Interviewer: The target is a Bacillaceae protein, the sporulation initiation phosphotransferase B C-terminal domain-containing protein: MVDRELLDCLRHSRHDWMNTIQILKGNIALGHIDRVDQIMDDAIRKSEHESRLSSLNVPSTAMFLLTFNWHSHWFYLDIEVSAKNVDCQSYEHCWYEILSSFTQELDKSVKPGKENQLLVTIHAYEEPYLEIDFQGELEQTERIENWLALFSNSGKCYLEDIVWNEKELLFVALNNK

The starting design is a 63-residue minibinder: QDVFDIEQEAFIVFLKVLKALLKKVKDEDGDGDDDEEEKREIAELMIEILEAFREAFEELEEQ

This is the structural model for those sequences.
């Protein structure tokens, strides 16, 4: 039973890779070499960051992020990880709580059908932290204000460097030592 | 978990090898028909390699 989610993850990854291969074959056959180069760069970058994410010892956070786009959302989630093989276990609870609750509120807050993109960057070195960069169109801004207020006070998990308007939302998430 | 990491690393290495082949196609910008025939031959090889890799993944799915 526990391995079922892992098998589903593996099958989805294989299907994504096979789709990428078919797109590459088609563009090579058409002589679209610049497009082929771009597709390869994007695929390599995505796979490298997913591998780094898996190496951080944050199983719930990693599974959440890796499977997020498998479900219907009003925005696309992209992942960047700055290093590999750093043990981030002590951040797992905070990162999962922030990411799961924020993305839930974001789905209720964005203007549907627009180009909405969320970049989650995990800075995994000496003092690990999350960086959030949303670009798109926010409609229900009161939801965003309320969510940000939950983490504005002192506690284990808190936010800094909050900058936002109707088209962008940026912050970092930190963990008290 | 280990299987996922191994297959993901294999995919990364595979794409990096193909990207190195693509770079040779781009770097060999030269004159005349001989360069275009070489580019076509490399493209056909890349397609054959991509197809072989796709078939390997498809066989894993059938397991």
């Amino acid at each position: 039973m526990v391995d079922r989610e892992l098998l589903d993850c593996l099958r989805h990854s294989r299907h994504d890779w096979m789709n990428t291969i078919q797109i590459l074959k088609g563009n090579i056959a058409l002589g679209h070499i610049d497009r082929v180069d771009q597709i390869m760069d994007d695929a390599i970058r995505k796979s490298e960051h997913e591998s780094r994410l898996s190496s951080l010892n944050v199983p719930s956070t990693a599974m959440f992020l890796l499977t997020f786009n498998w479900h219907s959302h009003w925005f696309y989630l992209d992942i960047e990880v700055s290093a590999k093989n750093v043990d981030c276990q002590s951040y797992e609870h905070c990162w999962y709580e922030i990411l799961s609750s924020f993305t839930q509120e974001l789905d209720k807050s964005v203007k549907p059908g627009k180009e909405n993109q969320l970049l989650v960057t995990i800075h995994a070195y000496e003092e690990p932290y999350l960086e959030i960069d949303f670009q798109g169109e926010l409609e229900q801004t009161e939801r965003i204000e309320n969510w940000l207020a939950l983490f504005s006070n002192s506690g284990k998990c808190y936010l800094e460097d909050i900058v936002w308007n109707e088209k962008e939302l940026l912050f970092v998430a930190l963990n008290n030592k | 978990q280990d299987v996922f990491d191994i297959e993901q690393e294999a995919f990364i290495v595979f794409l990096k090898v193909l990207k190195a082949l693509l770079k040779k196609v781009k770097d060999e910008d030269g004159d005349g028909d001989d360069d275009e025939e070489e580019k076509r031959e490399i493209a056909e090889l890349m397609i054959e390699i991509l197809e072989a890799f796709r078939e390997a993944f498809e066989e894993l799915e059938e397991q």

How does it sit?

Designer: Two binder helices lie against a helical surface. The first runs from the target's Cys9 past Trp17 and Ile44 to Ile33. The second crosses the target's Ile28, Ile21 and Trp17. All structures and binding effects here come from computer prediction, not laboratory measurement.

Interviewer: The first step is Leu50→Lys, in the binder's second helix, where leucine rests against the target's Ile21, Leu24 and Lys25. What happens?

Designer: The variant is a poorer predicted binder, so the starting design stays the current lead. No reliable pose emerges, probably because a charge is costly to bury against hydrophobic side chains.

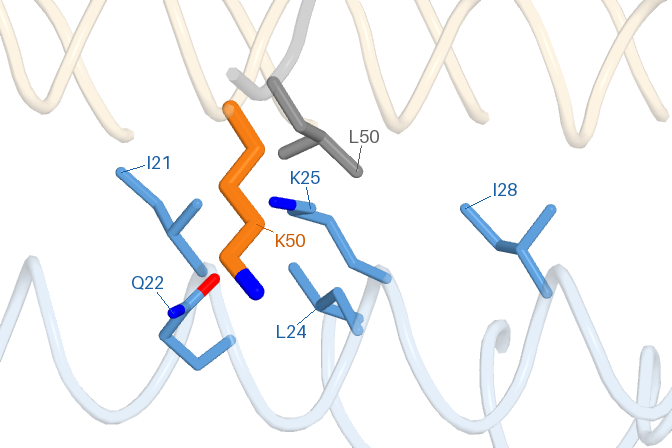
Leu50→Lys overlaid on the earlier pose near target Ile21, Leu24 and Lys25, with the old side chain gray, the new orange and target residues blue. Dashes in these pictures mark polar contacts in a single prediction; only those that persist from model to model count as bonds in the text.

Interviewer: And Phe57→Leu, further along that helix, where the ring touches the target's Trp17?

Designer: That is expected to enhance affinity greatly, and it becomes the current lead. Leucine keeps Trp17 and adds the target's Met18, while binder Val25 gains target Ile33. The smaller side chain may let the helices settle more closely.

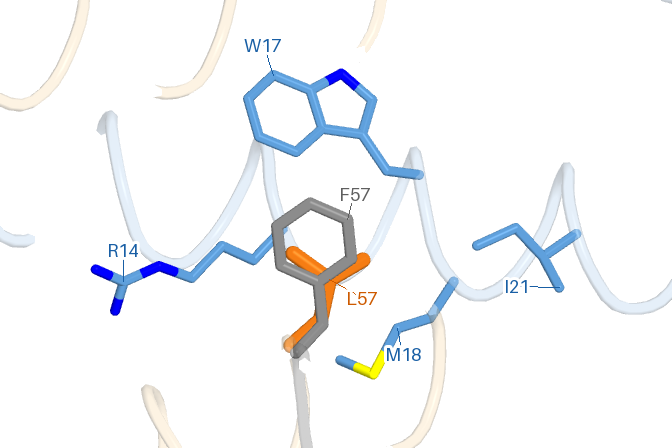
Phe57→Leu beside target Trp17 and Met18.

Interviewer: In the first helix, Lys16 touches the target's Ile44 and forms a salt bridge with its Glu48. What about Lys16→Arg?

Designer: It gives a better predicted binder and is carried forward. Arginine has the same partners, but binder Asp5 and Gln8 gain hydrogen bonds to target Ser54 and Ser47, and binder Phe4 reaches Ser54. Arginine's longer reach may allow the helix to sit differently.

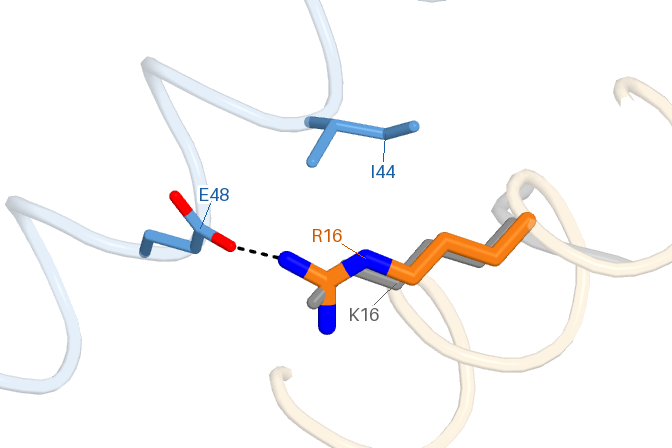
Lys16→Arg beside target Ile44 and Glu48.

Interviewer: What does Ile47→Tyr do? That second-helix isoleucine lies against the target's Lys25, Ile28 and Ala29.

Designer: It is expected to reduce affinity sharply, so isoleucine stays. Tyrosine holds only Lys25, and some first-helix contacts disappear too. The long ring probably cannot fit where a compact, branched side chain does.

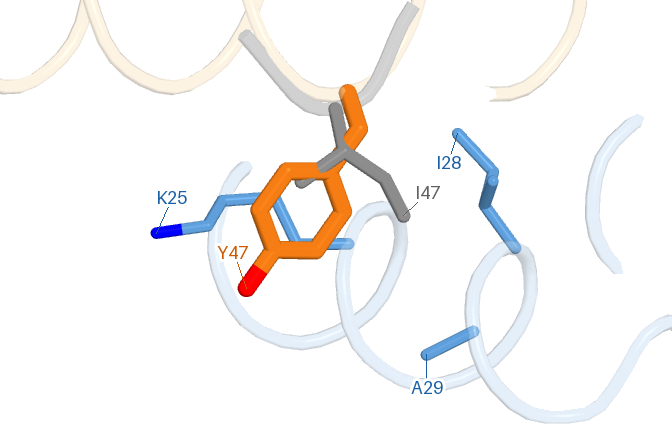
Ile47→Tyr near target Lys25, Ile28 and Ala29.

Interviewer: Phe11, in the binder's first helix, leans on the target's Trp17. How does Phe11→Leu fare?

Designer: It is a far poorer predicted binder and is dropped. The binder can no longer be placed with confidence. Trp17 may need a broad aromatic partner on this side, although leucine suits position 57.

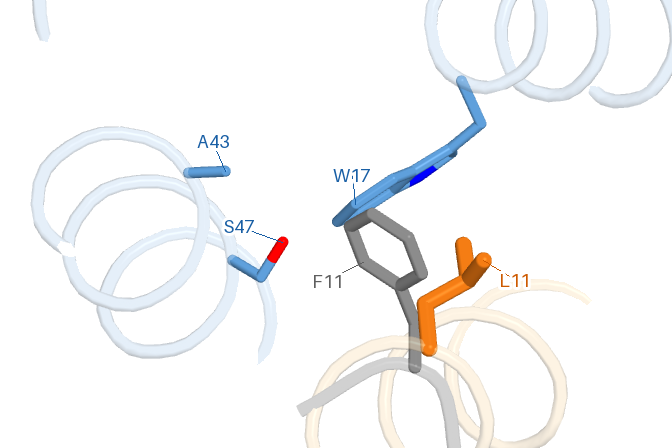
Phe11→Leu near target Trp17, Ala43 and Ser47.

Interviewer: What about Leu50→Glu, back at the leucine covering the target's Ile21, Leu24 and Lys25?

Designer: This edit is expected to reduce affinity greatly, and leucine remains. Again there is no dependable pose. Glutamate could in principle pair with Lys25, but losses with both charges suggest that this patch needs a nonpolar partner.

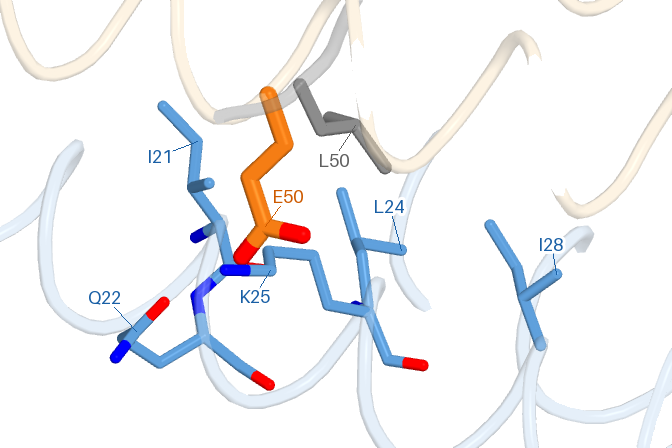
Leu50→Glu overlaid on the earlier pose near target Ile21, Leu24 and Lys25.

Interviewer: The next step pairs Phe4→Trp with Gln8→Leu in the first helix. Phe4 touches the target's Leu6, Cys9, Leu10, Glu50 and Ser54. Gln8 meets its Trp17 and Ser51 and hydrogen-bonds to its Ser47 and Glu50.

Designer: Together they make a better predicted binder, now the current lead. Trp4 trades Leu6 for target Leu66 and hydrogen-bonds to target Ser13, plausibly through its ring NH. Leu8 keeps glutamine's neighbours without the hydrogen bonds. Burying more nonpolar surface may help, but neither edit can take the credit alone.

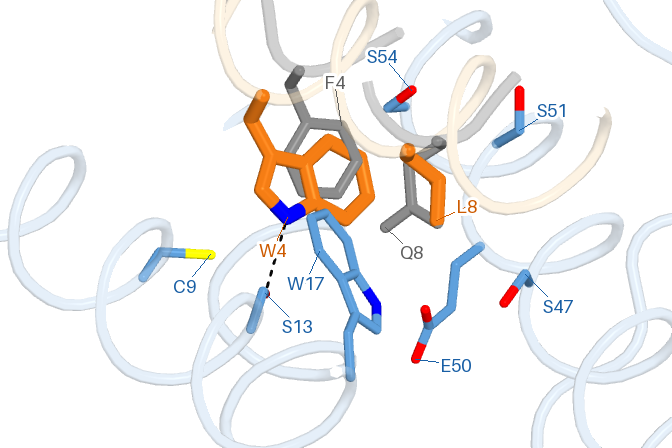
Phe4→Trp and Gln8→Leu among target Cys9, Ser13, Trp17 and Glu50.

Interviewer: How about Ile12→Leu with Arg54→Ile, one in each helix? Ile12 touches the target's Ser47 and Glu48. Arg54 lies over its Met18, Ile21 and Gln22, near the like charge of its Lys25.

Designer: The pair is expected to reduce affinity and is not kept. Leu12 adds target Ile44, while Ile54 loses Met18. Removing the repulsion and gaining contacts elsewhere apparently fail to compensate, though either edit could be responsible.

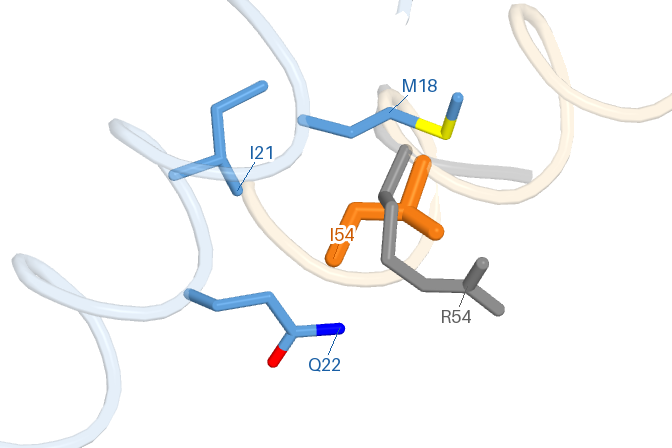
Arg54→Ile beside target Met18, Ile21 and Gln22.

Interviewer: And the same Arg54→Ile alongside Ala43→Leu, where the binder's second-helix alanine only grazes the target's Ile28?

Designer: That is a much poorer predicted binder, so neither is retained. Leu43 rests on Ile28, but Ile54 moves to target Arg14 and Met18, and binder Met46 and Ile47 lose target Ile28 and Ala29 respectively. The helix seems displaced, perhaps by the added bulk, although the edits cannot be separated.

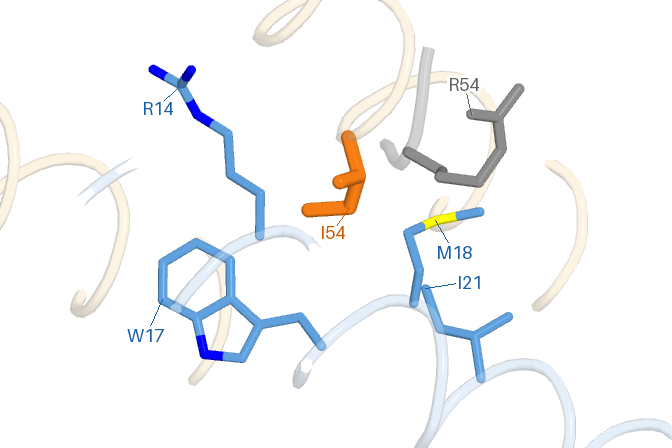
Arg54→Ile near target Arg14 and Met18, with the old binder overlaid on the new pose.

Interviewer: Phe53, in the binder's second helix, contacts the target's Ile21. What follows from Phe53→His?

Designer: It is expected to reduce affinity substantially, and phenylalanine stays. Histidine finds no lasting partner, and first-helix contacts rearrange, with binder Leu22 losing target Ile33 and Val36. A smaller, more polar ring probably supports this hydrophobic cluster less well.

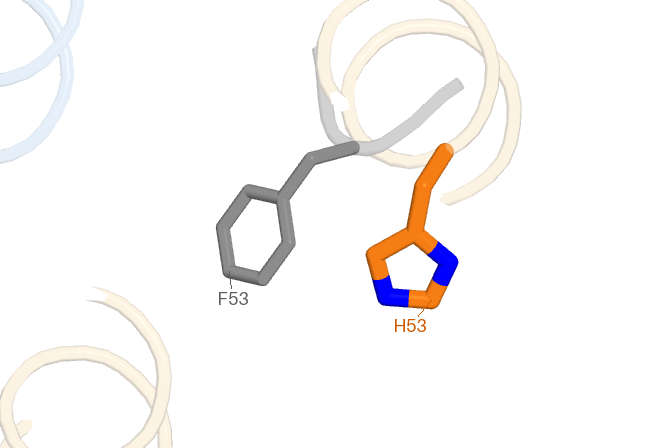
Phe53→His with the old binder overlaid on the new pose and no target residue near enough to draw.

Interviewer: Binder Arg16 now has just its salt bridge to target Glu48. What about Arg16→Tyr?

Designer: Predicted affinity is about unchanged, so arginine remains. Tyrosine lies against the target's Ile44 and Glu48 and hydrogen-bonds to the latter, which may make up for the lost charge pair.

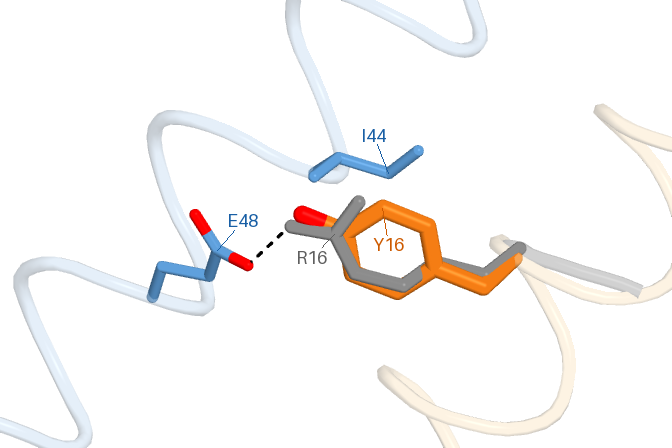
Arg16→Tyr beside target Ile44 and Glu48.

Interviewer: And Trp4→Met? The tryptophan touches the target's Cys9, Leu10, Glu50, Ser54 and Leu66, and hydrogen-bonds to its Ser13.

Designer: Methionine makes a poorer predicted binder, and the current lead stands. Only the Cys9 and Leu10 contacts survive, and binder Asp5 loses its hydrogen bond to Ser54. This suggests that the large ring spans a site that a slender chain cannot fill.

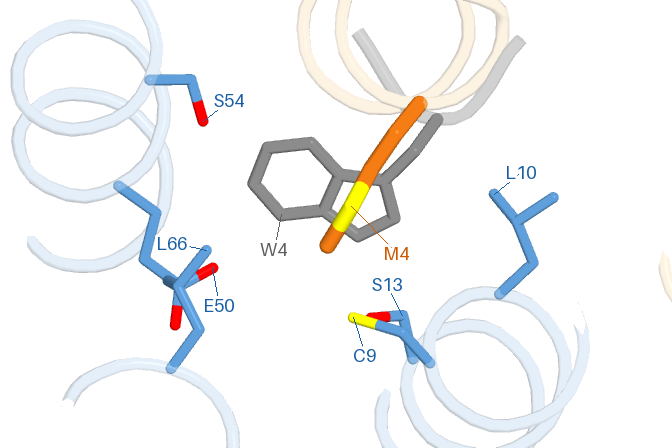
Trp4→Met among target Cys9, Leu10, Ser13 and Leu66.

Interviewer: Near the second helix's end, Leu60 rests on the target's Arg14. What does Leu60→Asn do?

Designer: It gives a comparable predicted binder and is not adopted. Asparagine hardly reaches Arg14, so this peripheral contact probably contributes little.

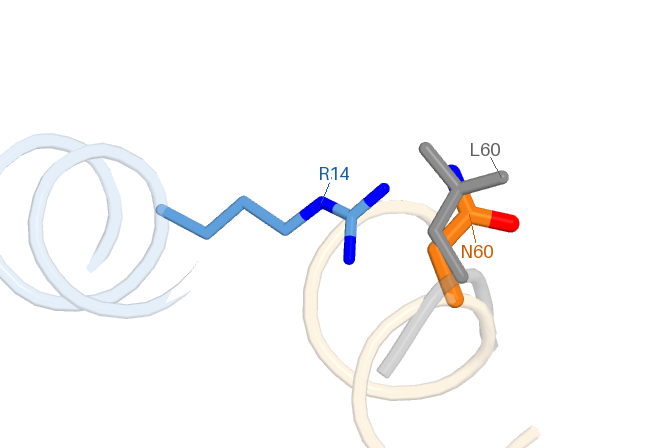
Leu60→Asn beside target Arg14.

Interviewer: What of Asp29→Glu, in a binder loop with no consistent target contact?

Designer: Affinity is expected to stay much the same, and aspartate is kept. Glutamate also finds no regular partner and preserves the charge, so the interface presumably feels little difference.

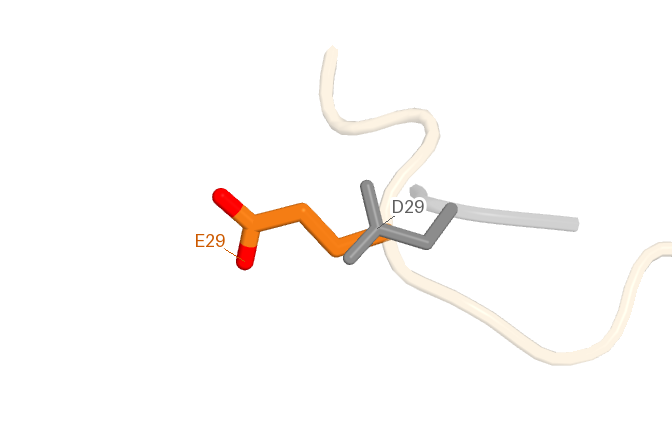
Asp29→Glu, with no target residue near enough to draw.

Interviewer: Glu61→Asp shortens a second-helix residue that touches the target's Arg11 and forms a salt bridge with its Arg14. What happens?

Designer: Predicted binding holds about level, leaving the current lead in place. Aspartate keeps the bridge and adds a backbone hydrogen bond with Arg11 and a hydrogen bond to target His15. The negative charge may matter more than the length.

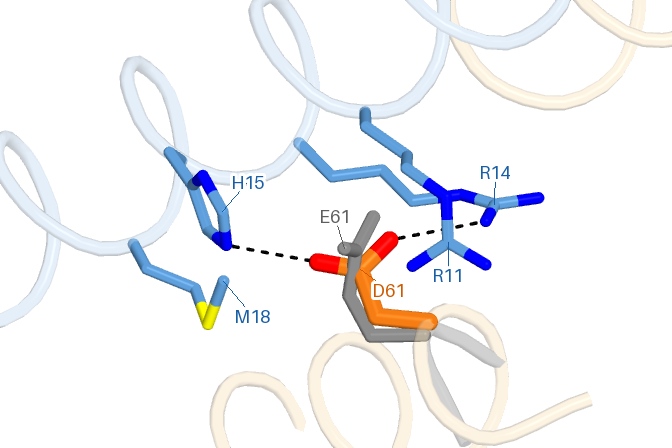
Glu61→Asp near target Arg11, Arg14 and His15.

Interviewer: Suppose Ile12→Leu and Phe53→His come together, changing the residues that touch target Ser47 and Glu48, and target Ile21, respectively?

Designer: The combination is a far poorer predicted binder and is set aside. Its pose is too uncertain to read. Phe53→His was very costly alone, so it may account for the loss, and Leu12 does not rescue it.

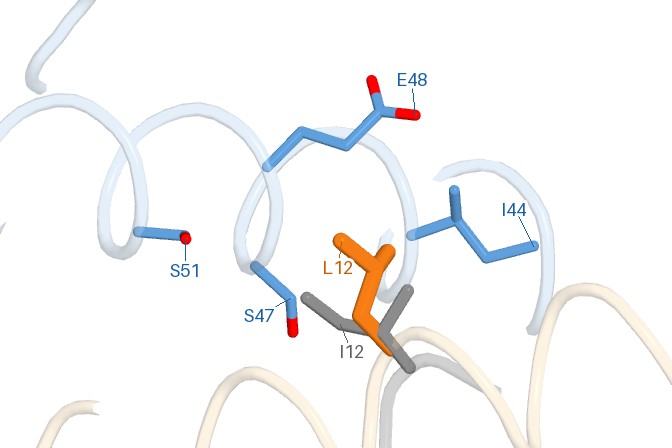
Ile12→Leu near target Ile44, Ser47 and Glu48.

Interviewer: Leu15, midway along the first helix, sits against the target's Ala43 and Ile44. How does Leu15→Phe fare?

Designer: It is expected to reduce affinity greatly, so leucine stays. Phenylalanine keeps both partners and adds target Thr20 and Leu24, while binder Trp4 loses its hydrogen bond to target Ser13. The contacts alone do not explain so large a loss, though crowding is possible.

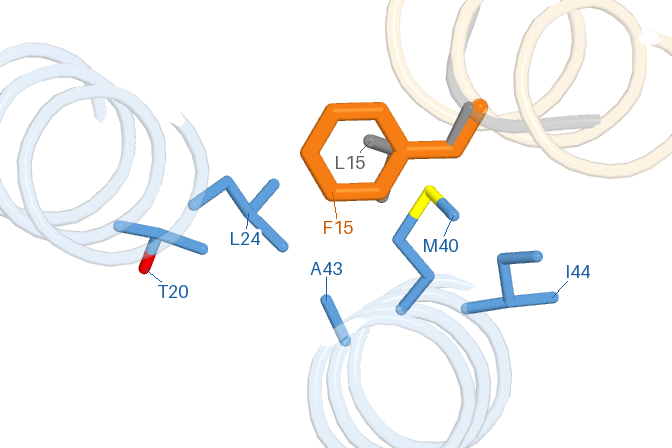
Leu15→Phe among target Thr20, Leu24, Ala43 and Ile44.

Interviewer: Which design comes out best overall?

Designer: The one carrying Phe4→Trp, Gln8→Leu, Lys16→Arg and Phe57→Leu. It is a far better predicted binder than the start, with a confidently modelled interface: QDVWDIELEAFIVFLRVLKALLKKVKDEDGDGDDDEEEKREIAELMIEILEAFREALEELEEQ

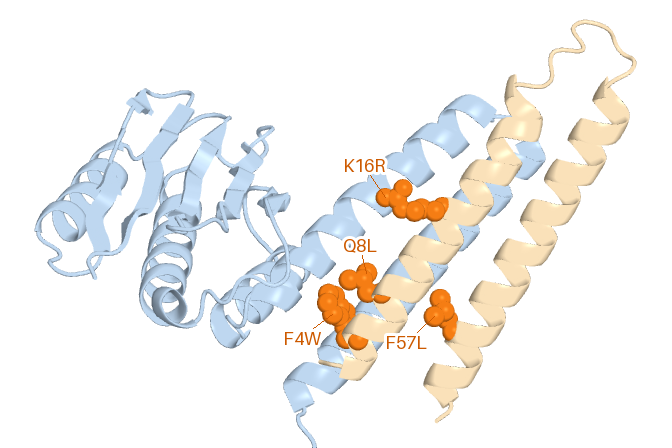
The final complex, with the target pale blue, the binder pale orange and side chains that differ from the start as orange spheres.

Interviewer: What does this target want from a binder?

Designer: The predictions favor a hydrophobic face with closely matched side-chain sizes. On the binder's first helix, that means a large ring able to hydrogen-bond at Trp4, accompanied by Leu8, an aromatic Phe11 against target Trp17, and a moderate-sized Leu15. On the second, it means compact Ile47 on target Ile28, nonpolar Leu50 and Phe53 around target Ile21, and Leu57 on target Trp17 and Met18.

Around that face, the modelled charges are complementary: binder Arg16, Lys19 and Lys26 meet the target's acidic residues, while binder Glu7 and Glu61 meet its Arg14. Position 16 also accepts tyrosine, and positions 29, 60 and 61 tolerate the edits tried.

The predictions disfavor either charge at binder position 50, bulky rings at 15 or 47, histidine at 53, and smaller aliphatic replacements for the rings at 4 or 11. They appear to reward fit more than extra contacts.